Side-chain changes in a minibinder against a DUF2750 domain-containing protein

The target, a DUF2750 domain-containing protein from Gammaproteobacteria (possibly one domain of it): MRYEPYQDEYAAVPTMTDEELLEYFLYRILETDEIWGLKDGPIWQTRKIGGQTTLPVWPFKRFAEEAAVGEWQHCKPAADSMEYFIYRTLNKLAAQNAMIDIMPRTSGAGCLITPQRLLTILENTMHSGEYTLED

The starting binder, 72 residues long: SRPERVTAEMRSLADQLAGAEGLSKLEKLFLRIRANRALDKFERNPPRFSDEGKRAARDLQDALARVHRANQ

A model of the two together, with the target as the first chain:
């Protein structure tokens, strides 16, 4: 299993719309089983967007590492499995009225989404049987 | 993956890339990701593959190169 983006992915991400970022993120995490964020020590790094606590996430370690600049320069990448993300992280974010920022870029936020909506999308995708085993 | 399955996948992806003109930007990207993944499977152990498998890999690489030029 490959856990780094191909070169074409790097070139494409800056041009994606919010909906394309969401679709791309979903496509890749279903293959890798890894949802990356940034930690400052034991604490997931967040920021305020529109007054709401917002957790940034990426489908690859390399993207999270590249985002660890400026105010996030002290953060280290860390990941949840899909199972942990769905059953623990999303519930915690929902209880906090937090948002998720899918793939923020240097130009700003990526796709902003509620944990409830992301959970629904993930449940529907997994129910449809779109998961396949890799060789 | 069995080499025969990967060979068929590479052949199919080469054909899909050749006919990708009407696809959205994201659909084209997903095809390129699938193509690179199939080529990675081939490159892990090329001697496992028949002469057809090696030809399919070459054709897929050529198809990727053509799509890349068209997007520049």
């Amino acid at each position: 299993m490959r856990y780094e983006p191909y070169q074409d992915e790097y070139a494409a991400v800056p041009t994606m719309t919010d909906e394309e970022l969401l679709e791309y993120f979903l496509y890749r995490i279903l293959e890798t089983d890894e949802i990356w964020g940034l930690k400052d020590g034991p604490i997931w790094q967040t920021r305020k967007i529109g007054g709401q606590t917002t957790l940034p996430v990426w489908p690859f370690k390399r993207f999270a590492e590249e985002a660890a600049v400026g105010e996030w320069q002290h953060c280290k990448p860390a990941a949840d499995s899909m199972e942990y993300f769905i059953y623990r992280t999303l519930n915690k974010l929902a209880a906090q009225n937090a948002m998720i920022d899918i793939m923020p870029r240097t130009s700003g936020a990526g796709c902003l989404i509620t944990p409830q909506r992301l959970l629904t999308i993930l449940e529907n995708t997994m129910h449809s049987g779109e998961y396949t085993l890799e060789d | 993956s069995r080499p025969e399955r990967v060979t068929a996948e590479m052949r199919s992806l080469a054909d899909q890339l050749a006919g990708a003109e009407g696809l959205s930007k994201l659909e084209k990207l997903f095809l390129r990701i699938r193509a690179n993944r199939a080529l990675d499977k081939f490159e892990r152990n090329p001697p496992r593959f028949s002469d057809e498998g090696k030809r399919a890999a070459r054709d897929l690489q050529d198809a990727l190169a053509r799509v890349h030029r068209a997007n520049q």

The site was mostly helical and rich in acids, with target D8, E9, E20, E23 and E31 lying among A12 and the tyrosines Y6, Y24 and Y27. The starting binder laid its second helix across this surface, from K25 beside target T15 and E20 to D40 and K41 beside the target loop residues Y6 and E134. Every structure here was computed and every binding outcome inferred from those predictions, with nothing measured.

Round 1. L26M, early in the binder's second helix, was predicted to bind more tightly than the starting design. The leucine had rested against target E20 and E23, whereas the methionine lay against M16, E20 and Y24. A longer, more flexible side chain probably suited this spot because it could reach less polar neighbours. Elsewhere, binder R37 gained packing against target E31, and binder L29 lost touch with target Y24. M26 was carried forward.

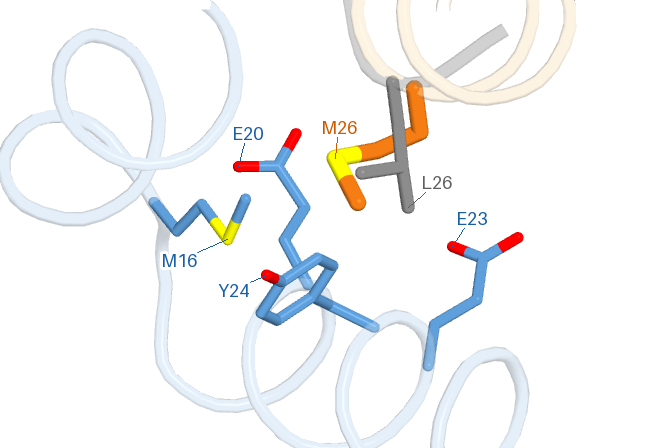
L26M with target M16, E20, E23 and Y24, showing the old side chain in gray, the new one in orange and target residues in blue. These views use one predicted model apiece and draw its polar contacts as dashes; the description keeps to bonds found in a majority of the models.

Round 2. K41R, at the far end of that helix, left predicted binding about the same as for the best design so far. The lysine's salt bridge to target E134 gave way to a hydrogen bond with the backbone of L133 and packing against L133 and E134. That looked like an even trade, and K41 stayed.

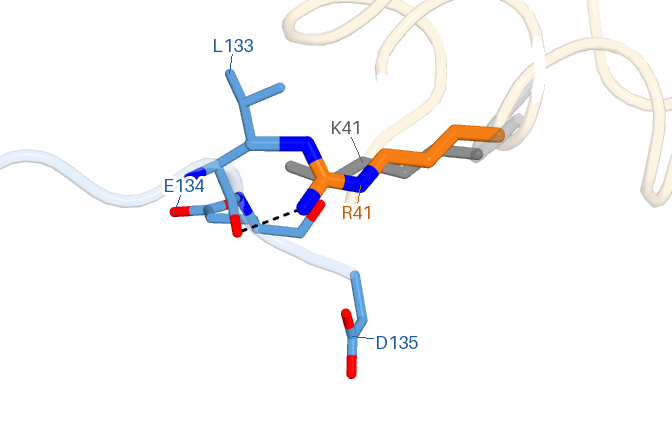
K41R beside target L133, E134 and D135.

Round 3. With S1K at the N-terminus and L29T, R34L and K41Q in the second helix, the binder was predicted to bind far more weakly. Beforehand, S1 had hydrogen-bonded to target D135, L29 had covered target D8, E9 and A12, R34 had grazed target Y27, and K41 had paired with target E134. The variant could not be placed reliably. Putting a small, polar threonine at position 29 was a plausible cause, but the four changes could not be separated. None was kept.

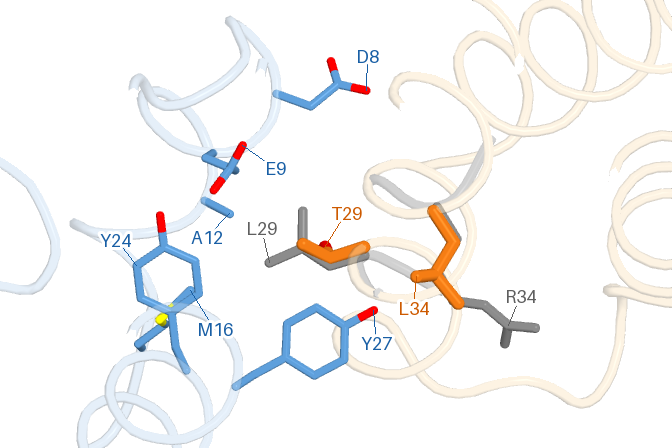
L29T and R34L with target D8, E9, A12, M16, Y24 and Y27.

Round 4. D40L, a single change late in the second helix, made predicted binding far weaker. The aspartate had both leaned on target Y6 and hydrogen-bonded to it, and the leucine variant had no dependable pose. A leucine side chain cannot accept a hydrogen bond, which suggested that the polar link to the tyrosine mattered. D40 was retained.

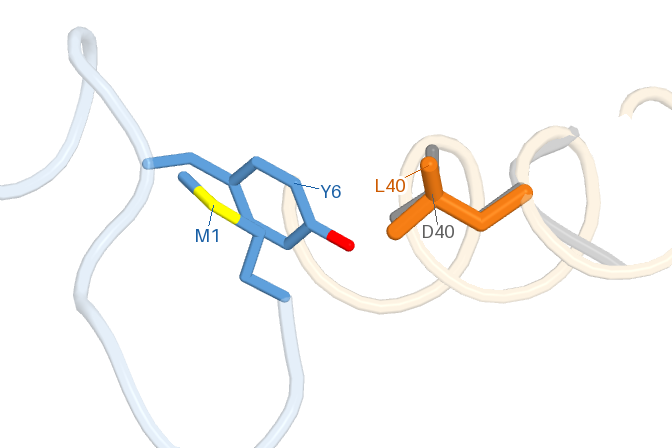
D40L near target M1 and Y6.

Round 5. V6W in the first helix came with M26Q, F30H and I33H in the second, and the combination was predicted to bind much more weakly. V6 had only brushed target D135, but the other three had formed a hydrophobic strip over target residues including M16, Y24, Y27 and Y6. No trustworthy arrangement emerged for the variant. Making that whole strip more polar probably hurt, though the bulky tryptophan could also have contributed. The set was dropped.

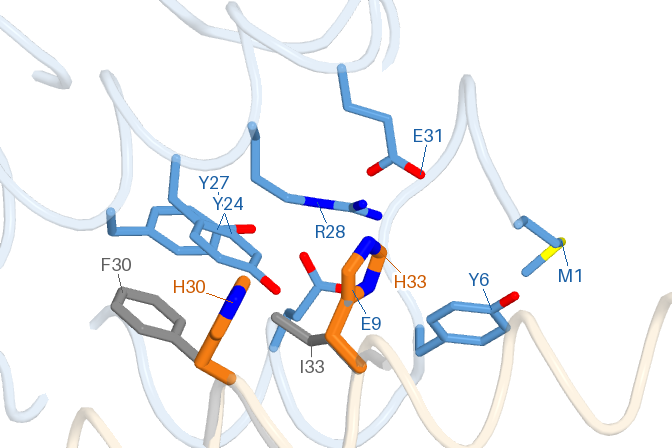
I33H and F30H with target Y6, E9, Y24, Y27, R28 and E31.

Round 6. F30R, R32V and R37Q in the second helix, plus Q61R in the third, gave a design predicted to bind more tightly. F30 had lain across target E23, Y24 and Y27; the arginine kept Y27 and formed a salt bridge with E23. V32 packed against target D8 in place of a salt bridge. Q37 stayed against target Y6 and hydrogen-bonded to E31, where R37 had paired with E31 and E134. Position 61 made no lasting contact either way. Binder L29 also regained target Y24, while binder K41 lost its bridge to target E134. Shorter side chains at 32 and 37 may have let the helix settle better despite the lost charge pairs, but this round isolated no single change. All four were carried forward.

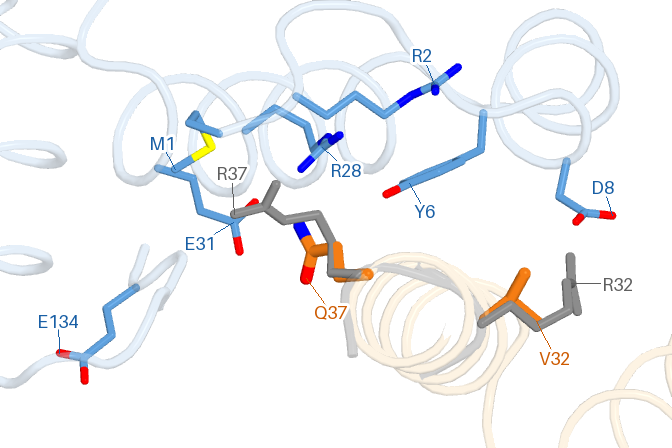
R37Q and R32V among target residues including Y6, D8, R28, E31 and E134.

Round 7. Far weaker binding was predicted for K25P, V32R, N36D and Q37R together, all in the second helix. The binder adopted a different pose. K25 had bonded to target T15 and E20, but the proline sat against D8, E9 and A12. Position 32 left target D8 to pair with E31, close to the like charge of target R28. Positions 36 and 37 both left target Y6, with D36 ending up near the equally negative E31 and R37 against G129. Losing the lysine's bonds and adding an acid opposite an acidic surface could each have unsettled the original fit. Nothing was kept.

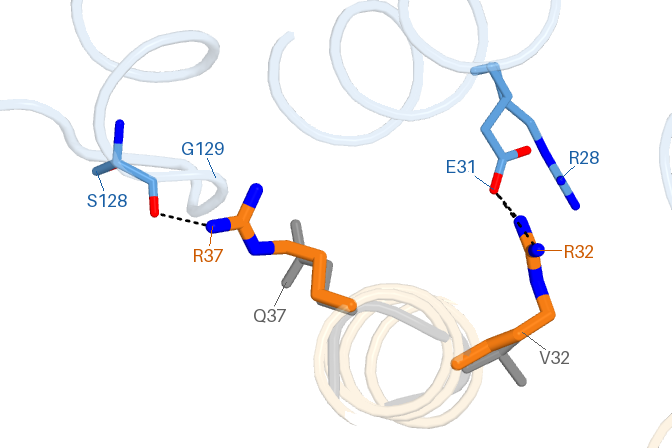
Q37R and V32R with target R28, E31, S128 and G129.

Round 8. K41R, tried again on the round 6 design, made no real difference to predicted binding. Here neither lysine nor arginine held a steady contact with the target, so there was apparently little to gain or lose. The lysine remained.

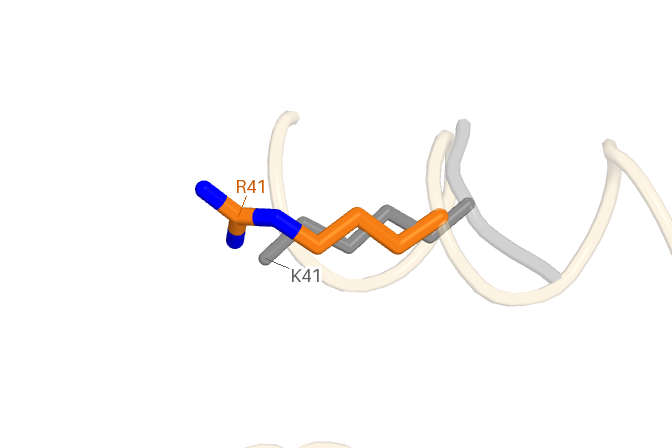
K41R, with no target residue close enough to be drawn.

Round 9. The R34W variant, altered midway along the second helix, was predicted to bind more weakly. The arginine had only skimmed target Y27, while the tryptophan hydrogen-bonded to it. The contacts did not explain the loss, and R34 stayed.

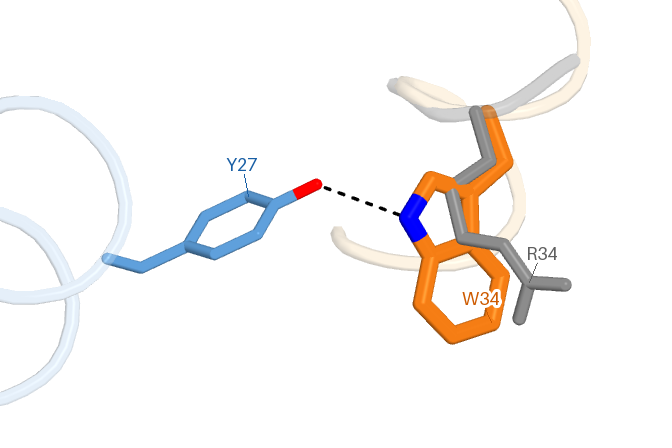
R34W next to target Y27.

Round 10. P47A, in the loop after the second helix, was predicted to bind about as tightly as the best design so far. Neither residue engaged the target consistently, and the loop seemed to tolerate losing the rigid proline. The change was not adopted.

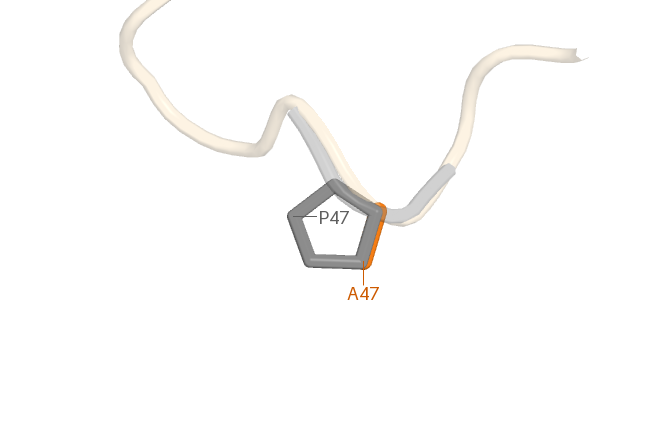
P47A, with no target residue near enough to appear.

Round 11. Predicted binding was also essentially unchanged by G19E in the first helix. Position 19 had no stable target contact before or after, which was probably why an extra negative charge was tolerated against this acidic site. G19 was left in place.

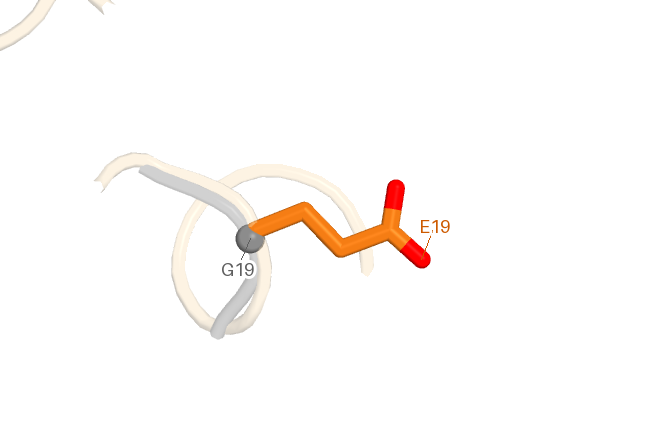
G19E, with no target residue within drawing range.

Round 12. R30F restored the starting residue in the second helix, and predicted binding held level. The arginine's salt bridge to target E23 and contact with Y27 were exchanged for ring packing on E23, Y24 and Y27. Either chemistry appeared to serve, suggesting that F30R was not the main source of the gain in round 6. The design kept R30.

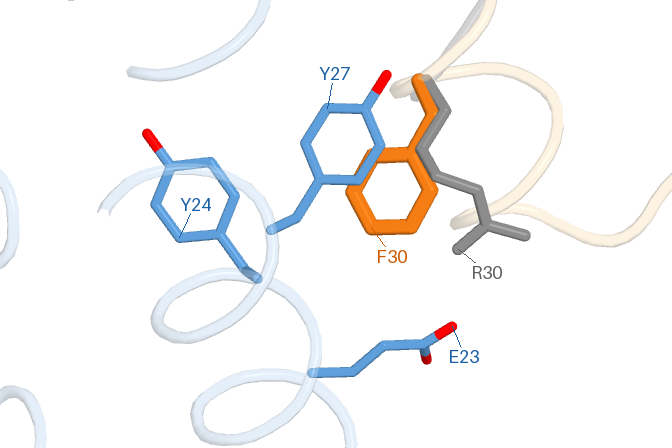
R30F against target E23, Y24 and Y27.

Round 13. K25P, I33L and Q37R in the second helix, with D59E in the third, produced a variant predicted to bind far more weakly. K25 had been tied to target T15 and E20, I33 had nestled among target Y6, E9, Y27 and R28, and Q37 had met target Y6 and E31. D59 had no regular partner. The new pose was too uncertain to read. As in round 7, K25P was a reasonable suspect, since proline lacks both the lysine's charge and a backbone NH, but neither round tested it alone. All four changes were discarded.

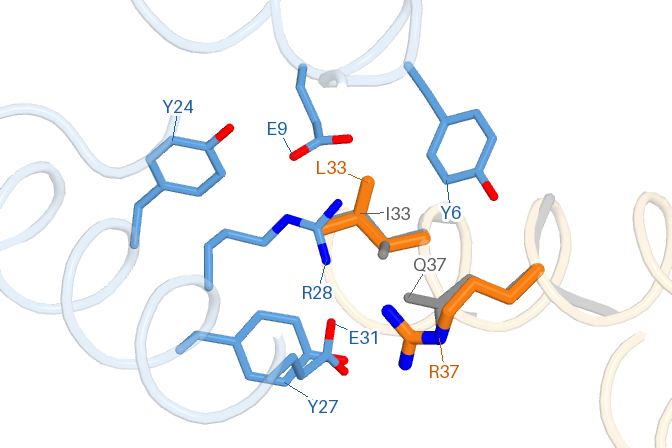
I33L and Q37R with target Y6, E9, Y24, Y27, R28 and E31.

Round 14. After H68R, near the end of the third helix, the binder was predicted to bind more tightly. The histidine had scarcely reached target D8, whereas the arginine formed a salt bridge with it. Greater length and a dependable positive charge likely helped, giving D8 the kind of partner it had lost in round 6. Binder S1 also gained a backbone hydrogen bond to target D135, and binder I33 lost contact with target Y6. R68 was carried forward.

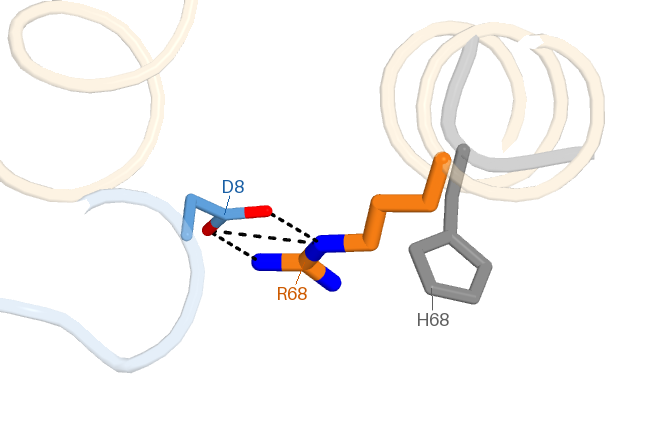
H68R beside target D8.

Round 15. L29H, V32N and D40V in the second helix were combined with R68E in the third, and predicted binding weakened sharply. L29 had lain on target E9, A12 and Y24, D40 had hydrogen-bonded to target Y6, and V32 and R68 had both met target D8. The variant gave no credible placement. More polar residues at packing positions, a lost hydrogen-bond acceptor and a reversed charge beside D8 were all possible causes. The best design so far stood.

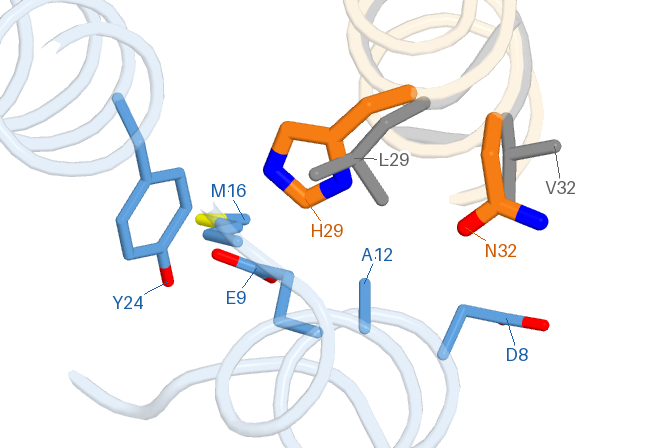
L29H and V32N with target D8, E9, A12, M16 and Y24.

Round 16. On its own, D40I in the second helix was predicted to bind far more weakly. The isoleucine still rested on target Y6, but the aspartate's hydrogen bond was gone. Taken with D40L, this implied that hydrophobic contact could not replace the polar interaction here. D40 stayed.

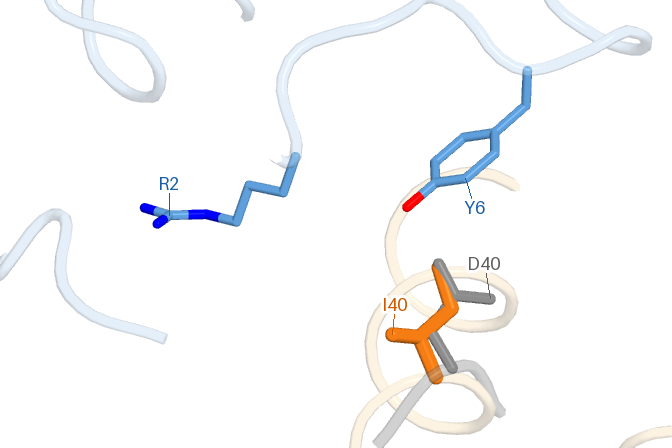
D40I near target R2 and Y6.

Round 17. R2Y in the N-terminal loop, with K25M, L29Y and R34L in the second helix, gave much weaker predicted binding. Binder R2 had no persistent contact and R34 only a glancing one with target Y27, while K25 had held target T15 and E20, and L29 had fitted against target E9, A12 and Y24. Where the variant would sit was unclear. Methionine could not reproduce the lysine's salt bridge, and tyrosine may have been too large at 29, though neither effect was isolated. These changes were set aside.

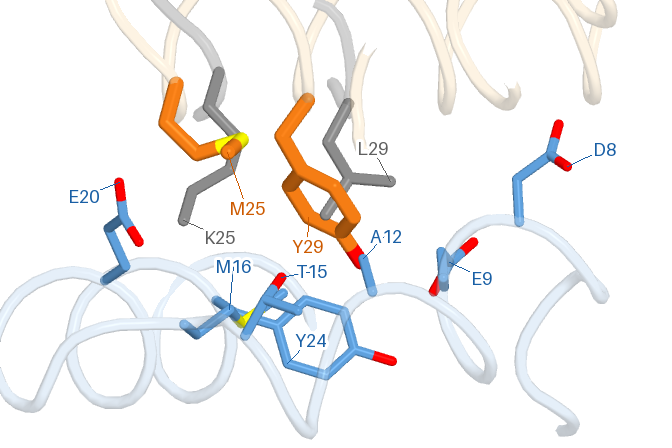
L29Y and K25M with target D8, E9, A12, T15, M16, E20 and Y24.

The best design overall came from round 14. It carried L26M, F30R, R32V, R37Q, Q61R and H68R, and was predicted to bind far more tightly than the start, with a confidently modelled interface.

Its sequence: SRPERVTAEMRSLADQLAGAEGLSKMEKLRLVIRANQALDKFERNPPRFSDEGKRAARDLRDALARVRRANQ

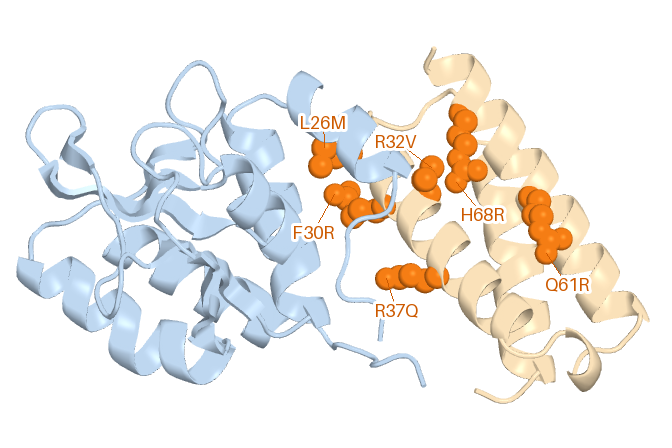
The whole final complex, with the target in pale blue, the binder in pale orange and the side chains that differ from the start as orange spheres.

Against this target, the predictions favored a second helix with a hydrophobic middle and polar anchors at either end. The middle consisted of methionine at 26, reaching target M16 and Y24, with leucine at 29 and isoleucine at 33. The anchors were lysine at 25, for target T15 and E20, and aspartate at 40, for target Y6. Single changes supported M26 and D40, whereas the case for K25, L29 and I33 rested on their contacts and on grouped changes. Arginine at 68, reaching target D8 from the third helix, was favored on its own, and valine at 32 and glutamine at 37 as part of a set. Position 30 accepted arginine or phenylalanine, and the single changes at 19, 41 and 47 mattered little. The predictions argued against aliphatic residues at 40 and tryptophan at 34 and, less certainly, against replacing K25, making the hydrophobic middle polar, or placing acids at 36 or 68 opposite the target's own.